# A minibinder against a bacterial enoyl-CoA hydratase/isomerase

The target was a bacterial enoyl-CoA hydratase/isomerase.

Target sequence: MSFETIILDKKDGIATITFNRPKVFNAYSEQMSQELKAAVADVGSDTSLRVLVLKGSGENFLAGADINMLNSWSKISAEQGWEKVKEILDHHFSPTSLEKIPLPVIAAVDGMAWGMGSEIALGCDFRICTTRASFAQPEINLGIITGGGASQRLPRIVGKAKAMEMILTGKPINAADACKWGLVNEVVEPEGLDAAVARLAKAIMGKSPLMVKWAKDCVNLVLDHDLLSGIDKELTQFAKTFATQDSKEGTAAFLEKRKANFTGA

Starting binder sequence: SDPHRKLERVAENFVEVPELDLFVAQNAVERLIFRNSGDPEFVAQARRVIGLLRRVARARAAGDLAGARRVERELLAEARRN

Predicted starting complex, target first:
């Protein structure tokens, strides 16, 4: 596939989507929305892939949404009502697709992850950032609210009080505070970012692809279900593991004191 | 690494790259303010740059091309001051 605002690379079972508008700090546009939808769908249907990495080109992850896109929605709202804007947005890229894709997604964050950039990172399963990274939801400064899920995901990750502060003031947090509040898994120097991502990817790729997918699905149940309902769904999925080849291989290999050879079946 | 060079680059890109809008350019400068809050002279300079970005955006929105170019020169001069 050929894209204009992103780069999709596939190598050694790892897909990398790179936001590639560095002169505009990788601002999120209508075109990037459509290209991300296509790229994530491509990655999700490619059974040779084990991990998806999201990163920015240049010195930043993604600094926010394009204001011309926001202005066009204001005009559509004035002419056709806000309901039409909602209809258009339902066809945009959603960070929720990153939670639904059948492989783990790692955000590799250098520089700014602000606005939609923060929301894309929140949709990933992991966030590794550099010492020069910062996270913010600055939408309030424009007289709008978050539109990519931060009001729901951010408080689940950092707690309601910190999320309220970030969203209502637009105030950024640095890499150290992001780590302290549980927003990121690891902070590294900029030159160590690729290596840290590769170490995490390698650890995951040594596991059953099917069990990684099912375990991710189970963890994500916490987003939509009460505790007891989620536990019941987990138990059903757990029982299904005993009909797979990988579960039989894993237990046999352990008992025989050898390395398991997982196939994803 | 040098916040002055980064501030200059934001201003240059805002003048030269039509797709870089006010919101994103302002975010980039606000990040420089956040990372350099211990340097009040830089912070004051960066806030003046934000004001000039807004003036350029307003002139462009009004279709005042000559006014926009005058404010763009002020923007670049301010961003380049050290």

All structures and binding outcomes here were computed, and none was measured at the bench.

## The first helix, beside target Glu59 and Lys23

The first trial put glutamate in place of Arg9, which sat on the binder's first helix and only grazed target Glu59. Following this edit, the target was predicted to be bound better than by the starting design. Glu9 made no lasting contact with the target, so the contacts did not explain the gain. The variant became the parent, the design on which further edits were made.

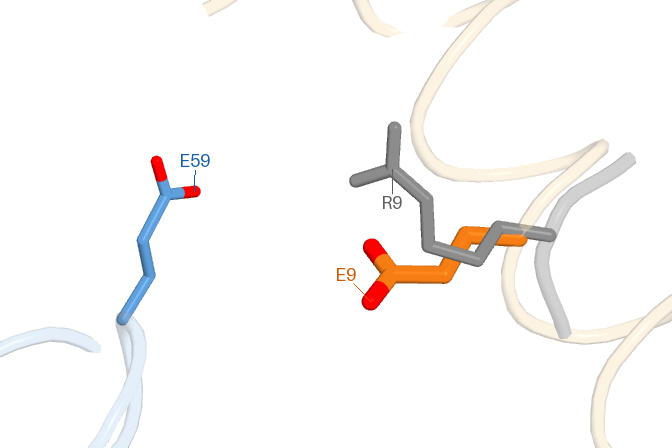
Glutamate in place of binder Arg9 near target Glu59, with the old side chain gray, the new one orange and the target residue blue. Here and below, any dashes link polar atoms that lie close in one sampled model; the text follows the consensus of the predictions, so the two can differ.

Next came glutamate in place of Asn13, further along the same helix, where the asparagine lay against target Lys23 and hydrogen-bonded to its backbone. For this variant, the modelled interface bound far worse, and the edit was dropped. The binder could no longer be placed reliably on the target. An amide can donate a hydrogen bond and a carboxylate cannot, which may have been the trouble, along with the added length.

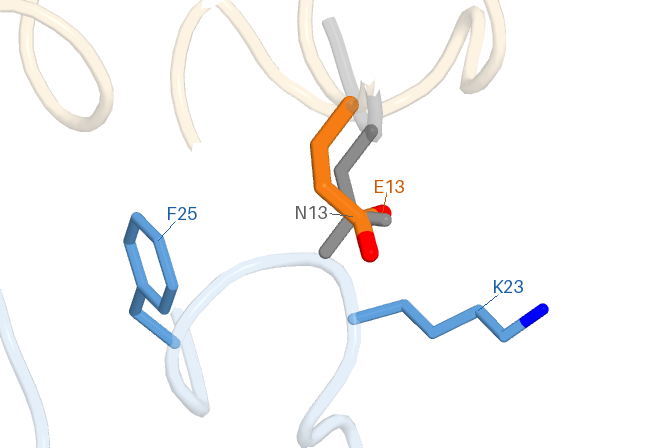
Glutamate in place of binder Asn13, with target Lys23 and Phe25.

## The second helix at target Ala63 and Trp114

The third trial put lysine in place of Asn27, a residue of the binder's second helix that hydrogen-bonded to the backbone of target Ala63 and rested on target Trp114. Per the model, lysine probably impaired recognition of the target severely, and Asn27 stayed. No trustworthy binding mode emerged. A long, charged chain was presumably a poor substitute for a short amide held so near the target's backbone.

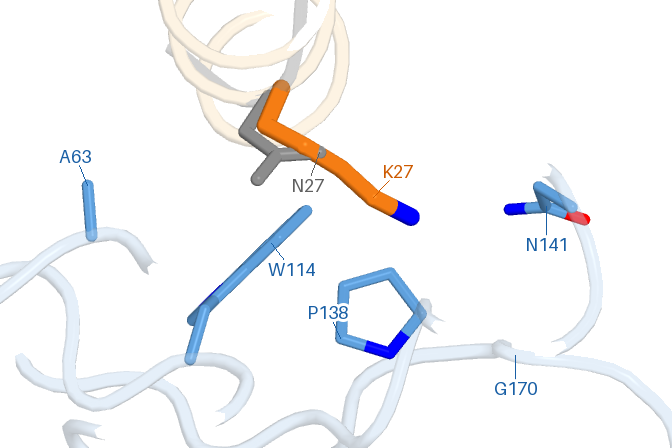
Lysine in place of binder Asn27, overlaid on the parent's pose, with target Ala63, Trp114 and Pro138.

The fourth trial put phenylalanine in place of the same Asn27, beside target Ala63 and Trp114. Relative to the parent, it greatly weakened the predicted association and was also discarded. Again the binder's placement was uncertain. A ring can stack on tryptophan, but both replacements were larger than asparagine and lacked its amide, suggesting that this site needed a compact hydrogen-bonding group.

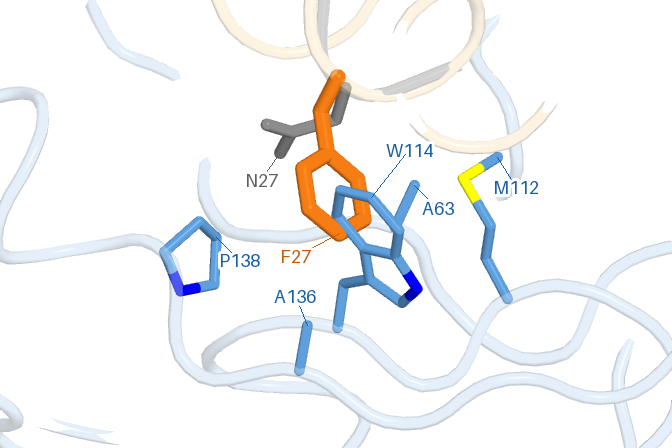
Phenylalanine in place of binder Asn27, overlaid on the parent's pose, with target Ala63, Met112, Trp114 and Pro138.

## The binder's loop, against target Ile67 and Phe25

The fifth trial put threonine in place of Asp21, in the loop between the binder's first two helices. The aspartate touched target Ile67 and hydrogen-bonded to its backbone, while sitting near the like charge of target Asp66. With threonine, the binder was expected to bind about as tightly, and the parent was retained.

Thr21 kept both interactions with Ile67 and shed the charge. Elsewhere, binder Val24 gained contact with target Ala63 and Gly64, and binder Asn27 with target Pro138, while target Lys23 lost its hydrogen bond to binder Asn13 and its contact with binder Val17. These gains and losses may have cancelled.

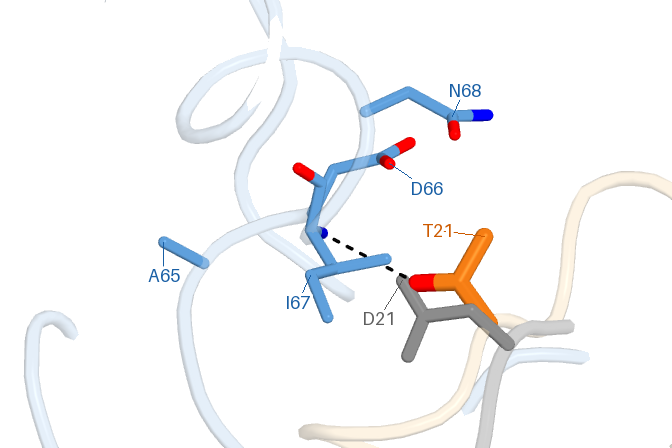
Threonine in place of binder Asp21, with target Ala65, Asp66, Ile67 and Asn68.

Then came methionine in place of the neighbouring Leu20, which nestled against target Val24 and Phe25. This variant's computed grip on the target was far looser than before, so leucine stayed. The prediction gave no dependable pose. Hydrophobicity alone seemed insufficient, perhaps because a flexible, unbranched chain could not reproduce leucine's fit.

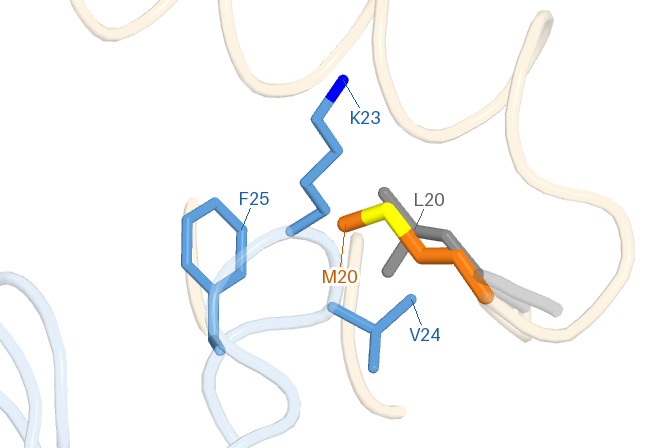
Methionine in place of binder Leu20, with target Lys23, Val24 and Phe25.

## The second helix at target Met112 and Trp114

The seventh trial put serine in place of Arg31 on the binder's second helix. The arginine lay across target Gly111, Met112 and Trp114 and hydrogen-bonded to the backbone of target Arg132. Following this edit, the target was predicted to be bound far better, and the design carrying Glu9 and Ser31 became the parent.

Ser31 still touched Met112 and Trp114 but gave up Gly111 and the hydrogen bond. The arginine may have cost more than its contacts repaid, since it had to fit a long, flexible chain into the interface and brought positive charge toward target Arg132. A small residue plausibly let the helix settle more comfortably.

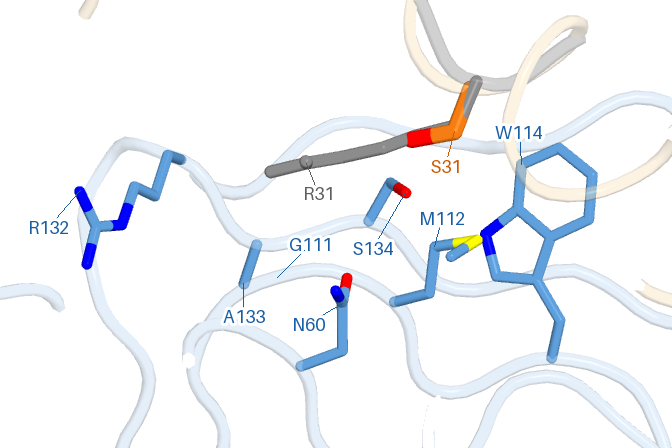
Serine in place of binder Arg31, with target Gly111, Met112, Trp114 and Arg132.

## The binder's outer surface and the loop at target Asp66

The eighth trial put arginine in place of Leu65, on the binder's fourth helix and without any stable target contact. For this variant, the modelled interface bound much as before, and the edit was not kept. Arg65 did not engage the target either, which likely accounted for the result.

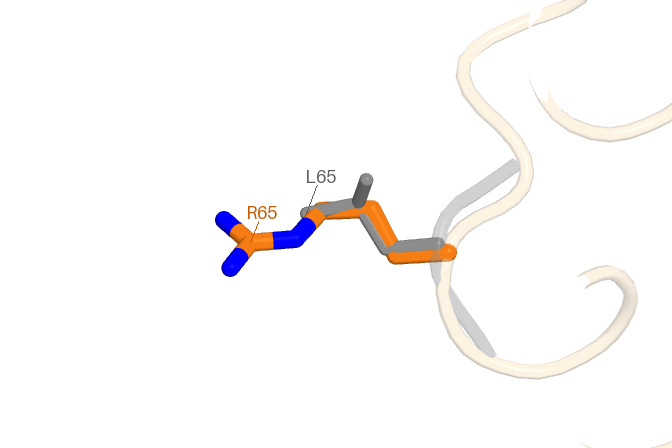
Arginine in place of binder Leu65, with no target residue near enough to draw.

The ninth trial returned to the loop with serine in place of Asp21, the hydrogen-bond partner of target Ile67 and neighbour of target Asp66. Per the model, serine probably impaired recognition, so aspartate remained. Ser21 touched Ile67 without bonding to its backbone, and binder Lys6 came near the like charge of target Arg132. Since threonine had also removed the charge but kept the bond, the missing bond was the likelier cause.

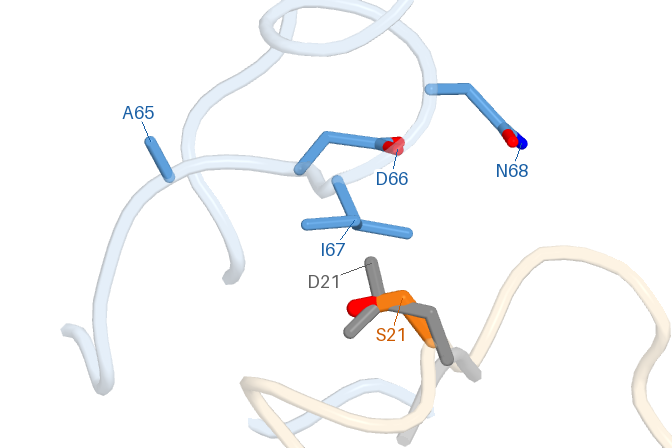
Serine in place of binder Asp21, with target Ala65, Asp66, Ile67 and Asn68.

Next was arginine in place of Glu8, a residue on the binder's first helix with no regular partner on the target. Relative to the parent, it did not appreciably alter the predicted association and was left behind. Arg8 found no partner either. Binder Arg5 gained a salt bridge to target Glu59, but binder Glu9 approached that same glutamate and binder Lys6 approached target Arg132, so attraction and repulsion may have balanced.

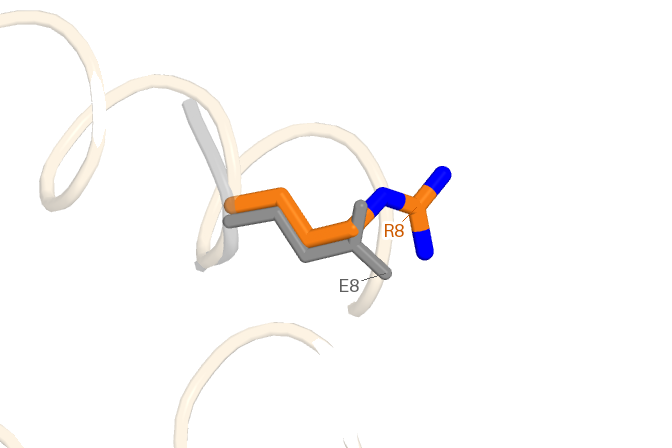
Arginine in place of binder Glu8, with no target residue close enough to show.

## Around target Phe25, and the binder's third helix

The eleventh trial put leucine in place of Ala28, whose methyl group on the binder's second helix met target Phe25 and Met112. With leucine, the binder was expected to bind less tightly, and alanine was retained. Leu28 reached the same partners, and binder Glu9 now touched target Phe25. The extra bulk found nothing new to hold and may have nudged the binder out of a snug fit.

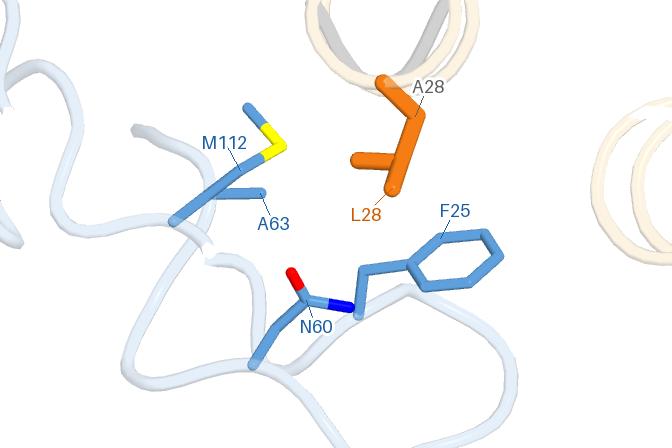
Leucine in place of binder Ala28, with target Phe25, Asn60, Ala63 and Met112.

The twelfth trial put leucine in place of Ala59, on the binder's third helix and outside the interface. The variant's computed grip was essentially no tighter or looser than before, and the parent stood. Leu59 also stayed clear of the target, so its larger surface presumably had nothing to contribute.

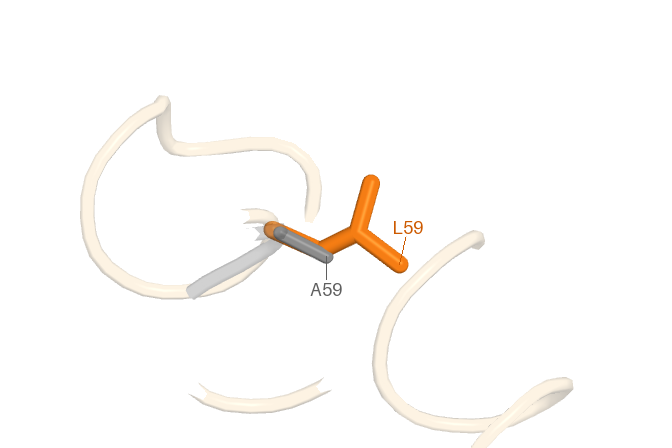
Leucine in place of binder Ala59, with no target residue within drawing distance.

Then came serine in place of Leu20, the binder loop residue resting on target Val24 and Phe25. Following this edit, the target was predicted to be bound far worse, and it was not adopted. Ser20 merely brushed target Val24, and new contacts from the binder's own Val24 to target Ala63 and Gly64 did not compensate. Taken with methionine, this suggested that the patch needed both leucine's nonpolar bulk and its shape.

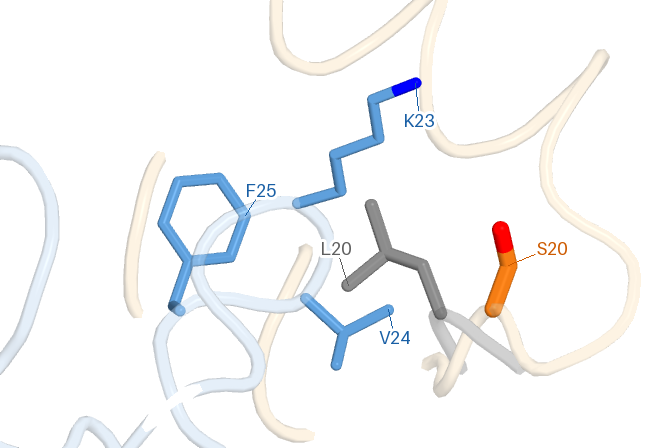
Serine in place of binder Leu20, with target Lys23, Val24 and Phe25.

## The flanks, at target Pro172 and Ile67

The fourteenth trial put leucine in place of Phe34, whose ring on the binder's second helix covered target Ser134, Pro172, Ile173 and Asn174. For this variant, the modelled interface bound about equally well, and the parent kept Phe34. Leu34 held only Pro172 and Asn174, while binder Arg35 came near the like charge of target Arg132. The ring's wider coverage appeared dispensable.

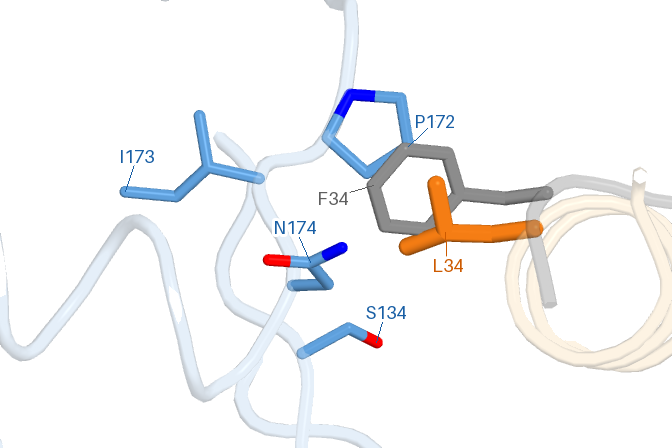
Leucine in place of binder Phe34, with target Ser134, Pro172, Ile173 and Asn174.

The fifteenth trial put valine in place of binder Asp21, still beside target Asp66 and bonded to the backbone of target Ile67. Per the model, valine probably impaired recognition severely, and it was rejected. Val21 leaned on both residues, but its side chain could form no hydrogen bond. Valine is nearly threonine's shape, with a methyl for the hydroxyl, so their contrast pointed again to that bond. A nonpolar group against polar target atoms might explain why the loss exceeded serine's.

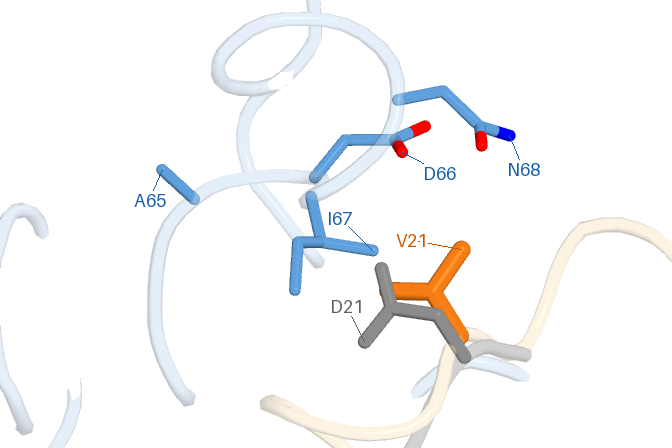
Valine in place of binder Asp21, with target Ala65, Asp66, Ile67 and Asn68.

## The whole interface

The best design carried glutamate in place of Arg9 and serine in place of Arg31. It was predicted to bind far better than the starting design, with a confidently modelled interface.

Final binder sequence: SDPHRKLEEVAENFVEVPELDLFVAQNAVESLIFRNSGDPEFVAQARRVIGLLRRVARARAAGDLAGARRVERELLAEARRN

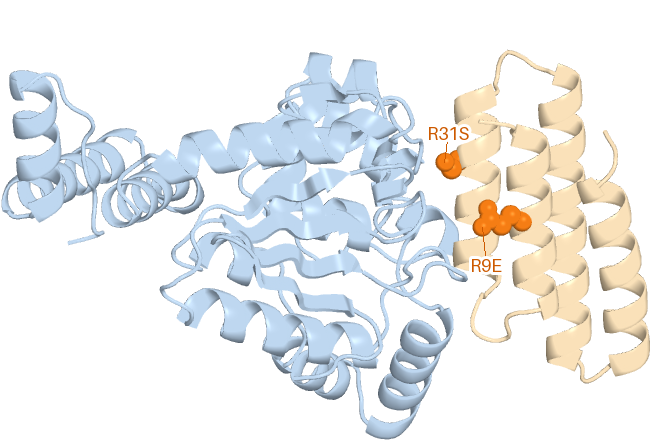
The final complex, with the target pale blue, the binder pale orange and the changed side chains, Glu9 and Ser31, as orange spheres.

The predictions favored short polar side chains that hydrogen-bonded to the target's backbone: binder Asn13 to Lys23, Asn27 to Ala63, and aspartate or threonine at binder position 21 to Ile67. They also favored leucine at binder position 20 against target Val24 and Phe25, and small residues where the second helix crossed target Met112, namely alanine at 28 and serine at 31. Binder position 34 accepted either phenylalanine or leucine, and position 9 preferred glutamate to arginine for no evident reason. Other contacts went untested, including binder Phe23 on target Ile67, Pro138 and Leu142, and the salt bridge from binder Lys6 to target Glu59.

Edits at binder positions 8, 59 and 65, away from the target, offered no predicted gain. The changes to avoid, by these predictions, were those that cost positions 13, 21 or 27 their backbone hydrogen bonds, altered the branched hydrophobe at 20, or put bulky side chains at 27, 28 or 31.